# Fitting a Helical Minibinder to PAP11

How does a binder hold a surface where greasy side chains sit among charged ones? Covering a leucine or a phenylalanine frees it from water, which is usually favorable, but covering a lysine or a glutamate is costly unless it finds a partner. That is the problem posed by this site on probable plastid-lipid-associated protein 11, chloroplastic (PAP11), from Arabidopsis thaliana.

The target sequence, which may be one domain of the protein, is: CSIFANPAQRAKRKLLELISEEDRGLRTQKDPKKRDEIVNAIESMTVIGRSSITTDDSLSATWRLLWTTEKEQLFIIEKAGLFGTTAGDVLQVIDVNKRILNNVITFPPDGVFFVRSDIDIASPQRVNFRFNSAVLRGKNWELPLPPFGKGWFENVYMDGEIRVAKDIRGDYLIVDRAPYNWTESFV

Our starting design is a minibinder of 120 residues: SPEEKLEEALEKLLEELYRLYEALEKETDPLEKAKALLRIAKALARIAVYEDRAGNYLEALLLYFQAIWALFRALFELELALEQETDPSRREQLERLIKELIDKSDEYMERAYQLEEKLS

Predicted complex (target, then binder):
């Protein structure tokens, strides 16, 4: 067996080290140089992942946010104090066979915001989505919110641990596979 | 009946909210989006006060959270507008609106927690 780390493993380790202290992206928003470093590392992962199929059954998982540039998501995380809480895990729950995606922000102990979407596989690496409903839930209440929006994301790299994605708006997402499964009855 | 009239008013409001959010999806100007969302939040809060005074605590709670959500969305749009704005006078106006929205969010959230306590 080889004792040399291959280029993919080195690139992945560098990316994970670069994002490890960025508070899921909140600190990166204030540091353009750090953002550029991370984006360059993402482009290395894109090259490594080129031609792979990242939309097969292995995409079905509960994915947990490690880092993003998406401003609305970061705003919700940063301003969780307006709800008297802090943001917990931020998730993408994907089931390719059922063609669903739930975007989830948890607000322990009882709060959750989630958006249900329909998805379709547009290419070996691209997923189209359309929001169909949204819910804000607390301990003893649930509030449906108007659905809105559609788009796509491309998984430019995916392995047994992490997934790296780019979307229609030019935003980036890095997630890992959560050690648990999230469901709507998780309240 | 008063209960039937309330249920019709809430349903009409939710339908109007859906239409307003659909229209906002087409709007590209963050300031105009924020203004519309602020109007929605204030209207919802006024109805919530009525329900609270009538003892309809669950209805009031849900309306306060709808109002808070609209304020949250308005705050996001105002921060986008502030990032793009270079004129000092206009930046000051945006910052004042942001402070107003934060203060209203705190006010509505405090009342929502009080109502949640009454319902538990």
């Amino acid at each position: 067996c080889s004792i040399f780390a291959n280029p993919a493993q080195r690139a992945k380790r560098k990316l994970l080290e670069l994002i490890s202290e960025e508070d899921r992206g909140l600190r990166t928003q204030k540091d353009p140089k750090k953002r550029d470093e991370i984006v360059n590392a993402i482009e290395s992962m894109t090259v490594i992942g080129r031609s792979s199929i990242t939309t097969d059954d292995s995409l079905s998982a509960t994915w947990r946010l490690l880092w993003t540039t998406e401003k609305e998501q970061l705003f919700i995380i940063e301003k969780a104090g307006l709800f008297g809480t802090t943001a917990g895990d931020v998730l993408q729950v994907i089931d390719v066979n059922k063609r669903i995606l739930n975007n989830v922000i948890t607000f322990p102990p009882d709060g959750v915001f989630f958006v249900r979407s329909d998805i379709d596989i547009a290419s070996p690496q691209r997923v189209n989505f359309r929001f169909n409903s949204a819910v804000l839930r607390g301990k003893n209440w649930e509030l449906p919110l108007p659905p809105f929006g559609k788009g796509w994301f491309e998984n430019v790299y995916m392995d047994g641990e992490i997934r790296v994605a780019k979307d229609i708006r030019g935003d980036y997402l890095i997630v890992d596979r959560a050690p648990y499964n999230w469901t709507e009855s998780f309240v | 009946s008063p209960e039937e009239k309330l249920e019709e008013a809430l349903e009409k409001l939710l339908e109007e909210l859906y239409r307003l959010y659909e229209a906002l999806e087409k709007e590209t100007d963050p300031l105009e989006k924020a203004k519309a969302l602020l109007r929605i939040a204030k209207a919802l809060a006024r109805i919530a006060v009525y329900e609270d005074r009538a003892g309809n605590y669950l209805e009031a709670l849900l309306l306060y959270f709808q109002a808070i959500w609209a304020l949250f969305r308005a705050l996001f749009e105002l921060e986008l507008a502030l990032e793009q704005e270079t004129d000092p006078s206009r930046r000051e106006q945006l910052e004042r609106l942001i402070k107003e929205l934060i203060d209203k969010s705190d006010e509505y959230m405090e009342r929502a927690y009080q109502l949640e306590e009454k319902l538990s």

Every structure and every shift in binding described here comes from computation, and none has been measured. Each variant makes one change to the running best and is compared with it.

## The binder's third and fourth helices

If the W69I variant were made, in the binder's third helix, would it lose grip on the target? Yes, its grip is predicted to loosen. Neither the starting design nor this variant settles into a reliable position on PAP11, so we have no contacts to compare. Isoleucine offers much less surface than the flat double ring of tryptophan, and that loss may matter, though this is only an inference from chemistry. We keep W69.

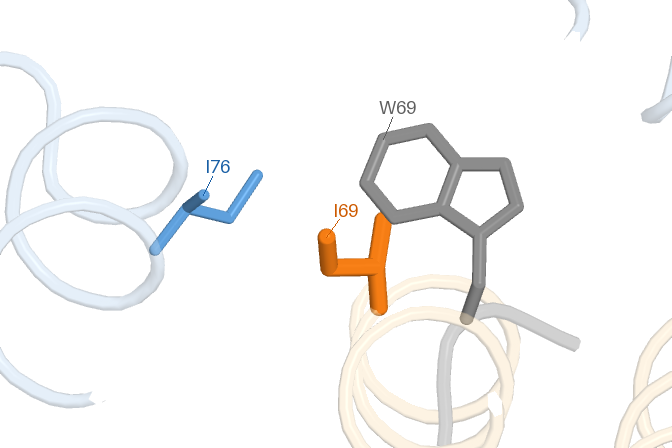
The W69I change near target I76, with the old binder laid onto the new pose, the old side chain in gray, the new one in orange and the target residue in blue. The close-ups each come from a single predicted structure, whose polar contacts are dashed; the description keeps to bonds found in a majority of the models.

Can you tell me whether E79F, farther along the same helix, improves the affinity of this binder? No, predicted affinity probably drops. The change trades a negative charge for an aromatic ring, but the placement of the binder is uncertain both before and after, so contacts cannot explain the result. The binder keeps E79.

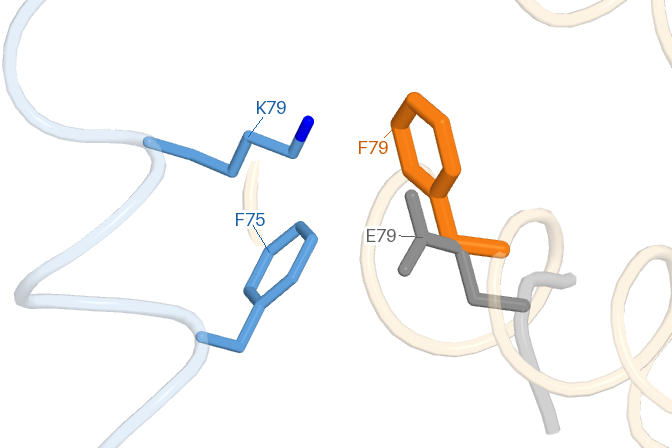
The E79F change, with target F75 and K79.

Might the I102E variant, in the fourth helix, be expected to bind the target more poorly? No; it should bind far better. With isoleucine here, the binder has no dependable docking position. With glutamate it has one, in which binder E102 forms a salt bridge with target K79 and rests against target L82.

Glutamate plausibly suits this spot because its carboxylate can pair with the lysine while its short carbon stem lies beside the leucine. Isoleucine could supply only the nonpolar half of that arrangement. This variant becomes the running best.

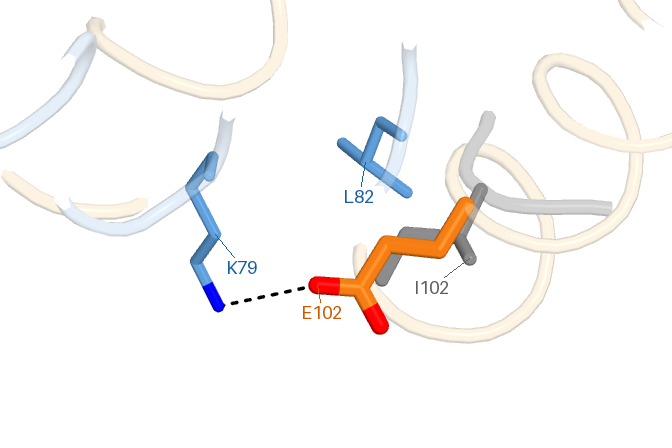
The I102E change, with target K79 and L82.

Is F76L, back in the third helix, likely to hurt the interaction? No, the predicted interaction stays about as strong. The geometry, however, shifts. Binder F76 lies against target K71, E72 and F75, whereas L76 meets target F129, F131, K150 and R169 in a different pose. We therefore cannot conclude that leucine does the job of phenylalanine, since similar outcomes can come from unlike complexes. F76 stays.

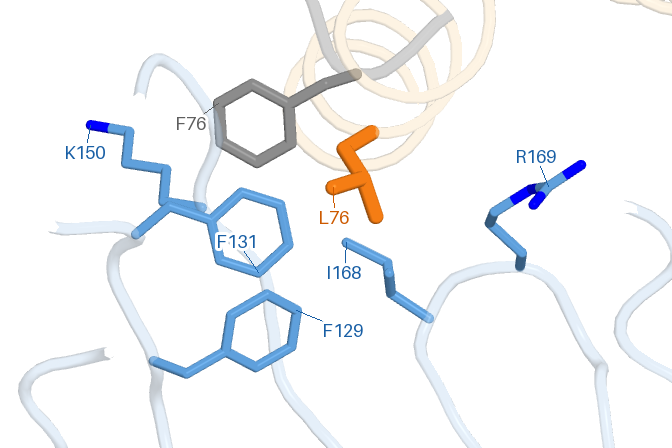
The F76L change, with the old binder laid onto the new pose and target F129, F131, K150, I168 and R169 drawn.

## Outside the contact surface

If we made the L58K variant, near the start of the third helix, would it lose its grip? No, its modelled grip tightens. Neither the leucine nor the lysine keeps up any contact with PAP11, so the contacts do not explain the gain. Lysine is generally more comfortable in water than leucine, and it may simply suit the binder's own surface better. We carry K58 forward alongside E102.

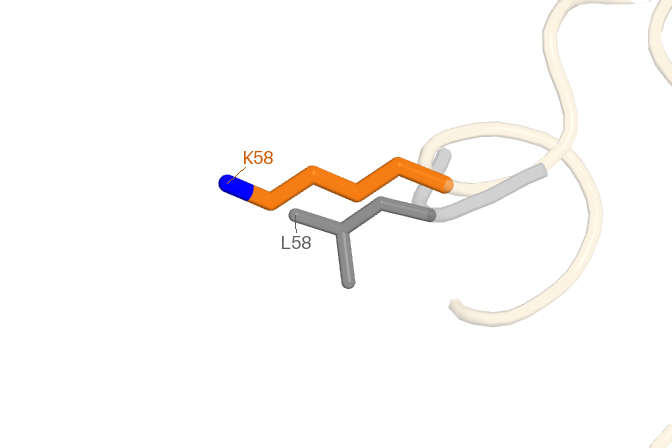
The L58K change, with no target residue close enough to be drawn.

## Along the target's helical face

What about S105V, in the binder's fourth helix: does it improve affinity? No, computed affinity is about steady. Serine only grazes target L82, and valine does no more. Elsewhere, binder W69 picks up target L136, while binder Y18 loses its contact with target P146 and binder E116 loses its hydrogen bond to target W141. Valine is greasier than serine but reaches scarcely farther, which may be why so little is gained. The running best is unchanged.

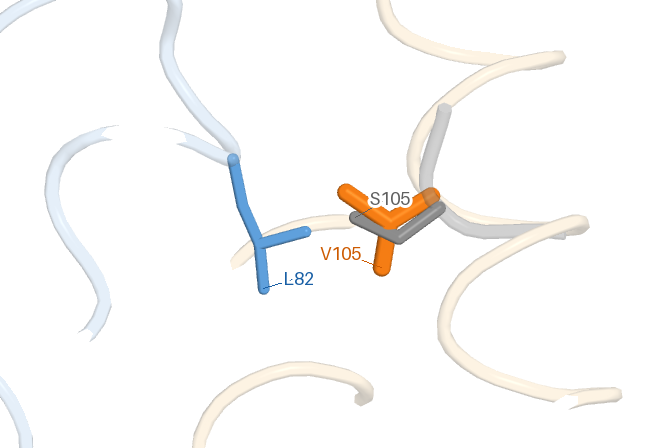
The S105V change, with target L82.

Might L75I, in the third helix, be expected to bind more poorly? Yes, poorer binding is expected. Both side chains lie against target F75, so the identity of the partner does not account for the difference. Isoleucine has the same atoms as leucine but branches closer to the backbone, and it may fit the ring, or this turn of helix, less comfortably. The binder keeps L75.

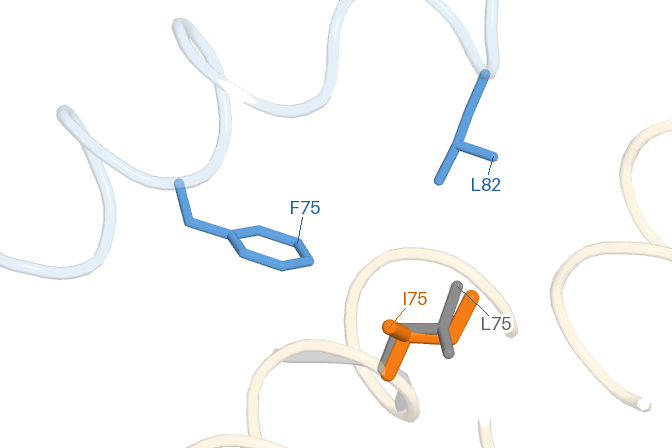
The L75I change, with target F75 and L82.

Could you say whether S105I, in the fourth helix, is likely to hurt the interaction? No, it is predicted to help slightly. Where serine just brushes target L82, isoleucine settles against it. Recall that valine, one carbon smaller, makes only glancing contact and brings no predicted gain. Together these variants suggest that a nonpolar side chain helps here once it is long enough to reach the leucine. I105 joins the running best.

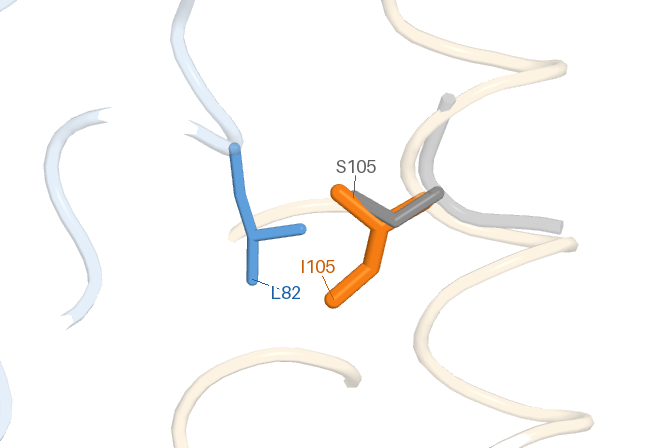
The S105I change, with target L82.

## The target's proline loop and the edge of its helix

If the Y21A variant were made, in the binder's first helix, would its grip loosen? No, the predicted grip stays about the same. Binder Y21 sits against P146 and F148 in a target loop, and the much smaller alanine still touches both.

The neighbors adjust as well. Binder L17 gains target P146, binder F65 gains target L136, binder E25 moves from target F148 to G149, and binder W69 loses target F113. The tyrosine ring appears dispensable, perhaps because these adjustments make up for its loss. With no clear gain, the running best retains Y21.

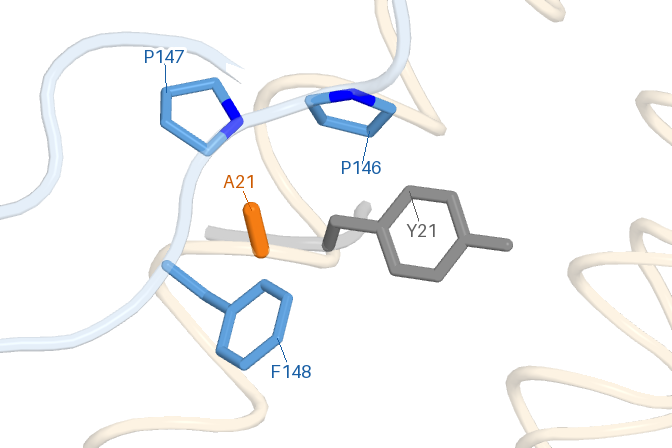
The Y21A change, with target P146, P147 and F148.

Would you say that L80E, in the third helix, improves affinity? No, modelled affinity holds roughly steady. Leucine hardly reaches target K71, while glutamate forms a salt bridge with it. Binder Y18 also gains contact with target P144 and hydrogen bonds to the backbone of target P144 and L145. Against that, binder L62 loses target L143, and binder E116 loses its hydrogen bond to target W141.

These gains and losses may cancel, and a charge pair must also repay the cost of drawing its partners partly out of water. A new salt bridge alone is no guarantee of improvement. We keep L80.

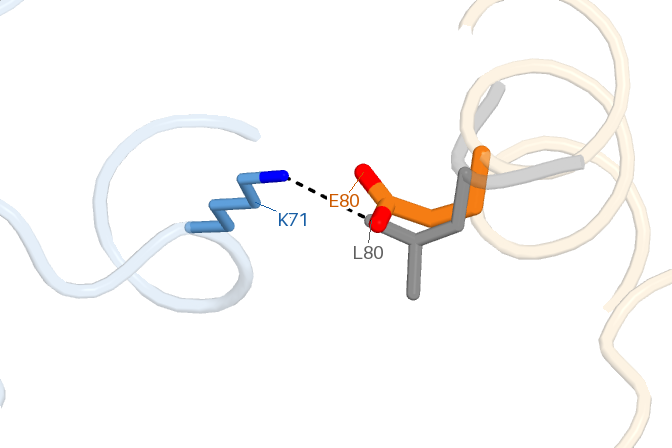
The L80E change, with target K71.

Might Y21W, back in the first helix, be expected to bind more poorly? Yes, far poorer binding is expected. Tyrosine contacts target P146 and F148, but tryptophan keeps only P146, and the binder takes up a different pose. Since alanine is tolerated here, a reasonable inference is that space beside the loop is limited and the larger ring cannot fit without displacing the binder. The change is set aside.

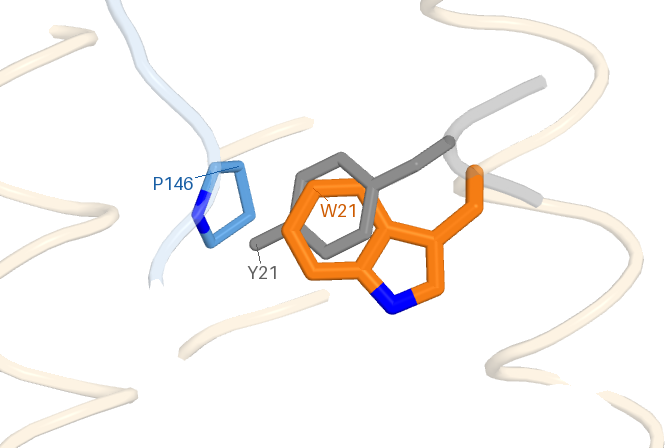
The Y21W change, with the old binder laid onto the new pose and target P146 drawn.

And is Y21V, at the same position, likely to hurt the interaction? No, the prediction is that it helps. Valine preserves the contacts with target P146 and F148. Binder L17 gains target P146, binder F65 gains target L136, and binder W69 exchanges target F113 for P146.

Size offers a reading that fits the whole series. Tryptophan may crowd the loop, tyrosine is accommodated, and alanine lets neighbors approach but offers little surface of its own. Valine may leave similar room while filling the space more fully. V21 enters the running best.

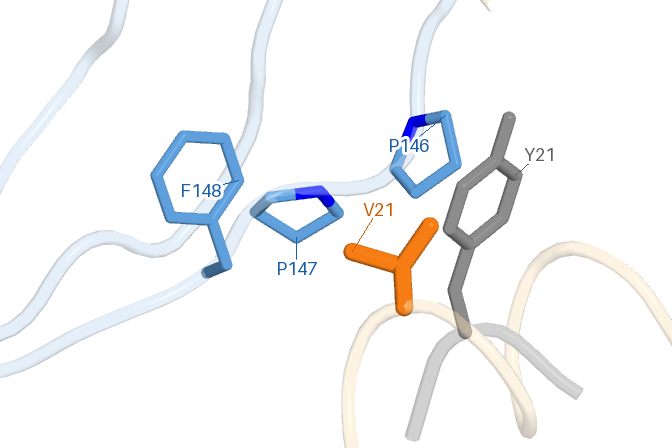
The Y21V change, with target P146, P147 and F148.

## The middle of the interface

If we made the F76I variant, in the third helix, would it lose grip on the target? Yes, its predicted grip loosens greatly. Binder F76 spans target K71, E72 and F75, but with isoleucine the binder no longer has a trustworthy placement at all. Leucine here, tried on an earlier running best, leaves predicted binding similar but alters the pose. The ring thus seems to support this particular docking arrangement, and isoleucine's branching near the backbone may carry an extra cost. F76 remains.

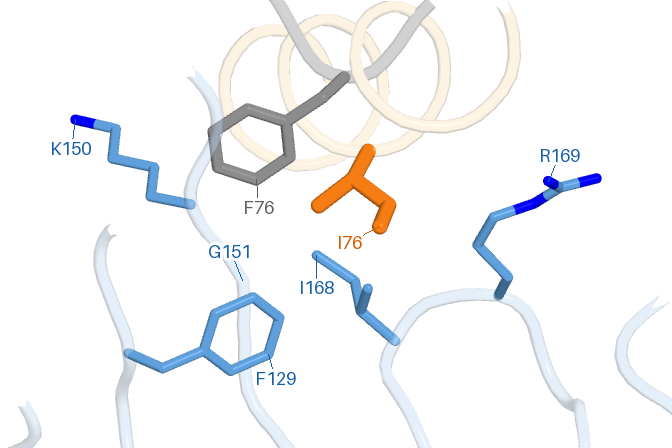
The F76I change, with the old binder laid onto the new pose and target F129, K150, G151, I168 and R169 drawn.

Can you tell me whether W69M, in the same helix, improves affinity? No, computed affinity drops. Binder W69 rests on L145 and P146 of the target loop. In a different pose, methionine touches target E72, F75, I76, F113 and L145, and no longer P146. A longer list of partners need not mean a better fit. Since isoleucine also fares worse here in the starting design, the broad, rigid ring of tryptophan may supply something that neither replacement can. We keep W69.

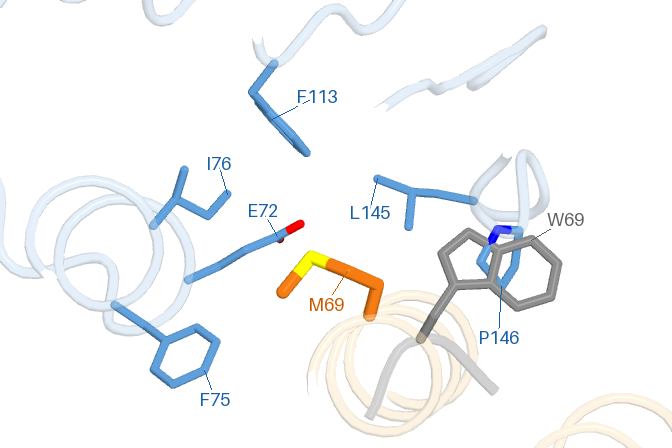
The W69M change, with the old binder laid onto the new pose and target E72, F75, I76, F113, L145 and P146 drawn.

## The interface as a whole

The best design overall carries Y21V, L58K, I102E and S105I, and it is predicted to bind far better than the start, with a confidently modelled interface.

Its sequence is: SPEEKLEEALEKLLEELYRLVEALEKETDPLEKAKALLRIAKALARIAVYEDRAGNYKEALLLYFQAIWALFRALFELELALEQETDPSRREQLERLIKELEDKIDEYMERAYQLEEKLS

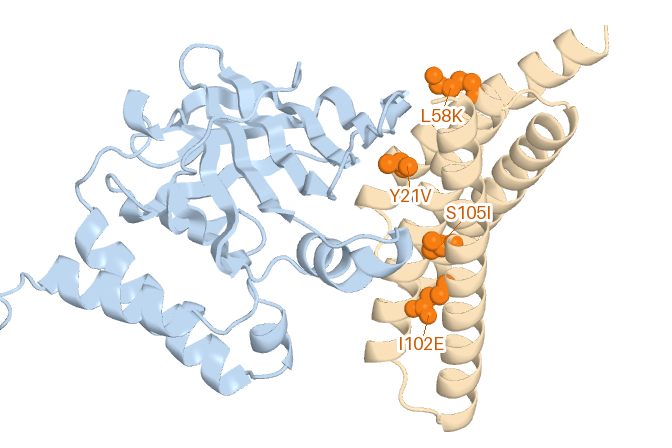
The whole final complex, with the target in pale blue, the binder in pale orange and the side chains that differ from the start as orange spheres.

So what does PAP11 want from a binder? Along the target's helical face, the predictions favor nonpolar packing bordered by acidic side chains. Binder F72, L75 and F76 gather around target F75, and binder I68, M109 and Y113 cover target F83. Binder E102 pairs with target K79, the source of the largest predicted gain, and binder E83 pairs with target K71. At binder position 105, a nonpolar side chain long enough to reach target L82 is slightly favored.

Against the target's loop from L145 to F148, the predictions favor tryptophan at binder position 69 and a compact valine at 21, with binder L17 and Y18 alongside. Binder L61, L62, F65 and E116 surround target W141, although no variant tests their separate contributions. Away from the interface, lysine is preferred to leucine at binder position 58.

The predictions argue against tryptophan at binder position 21, isoleucine at 75, 76 or 102, isoleucine or methionine at 69, and probably phenylalanine at 79. They favor keeping the rings at 69 and 76, a side chain of modest size at 21, and a negative charge within reach of target K79.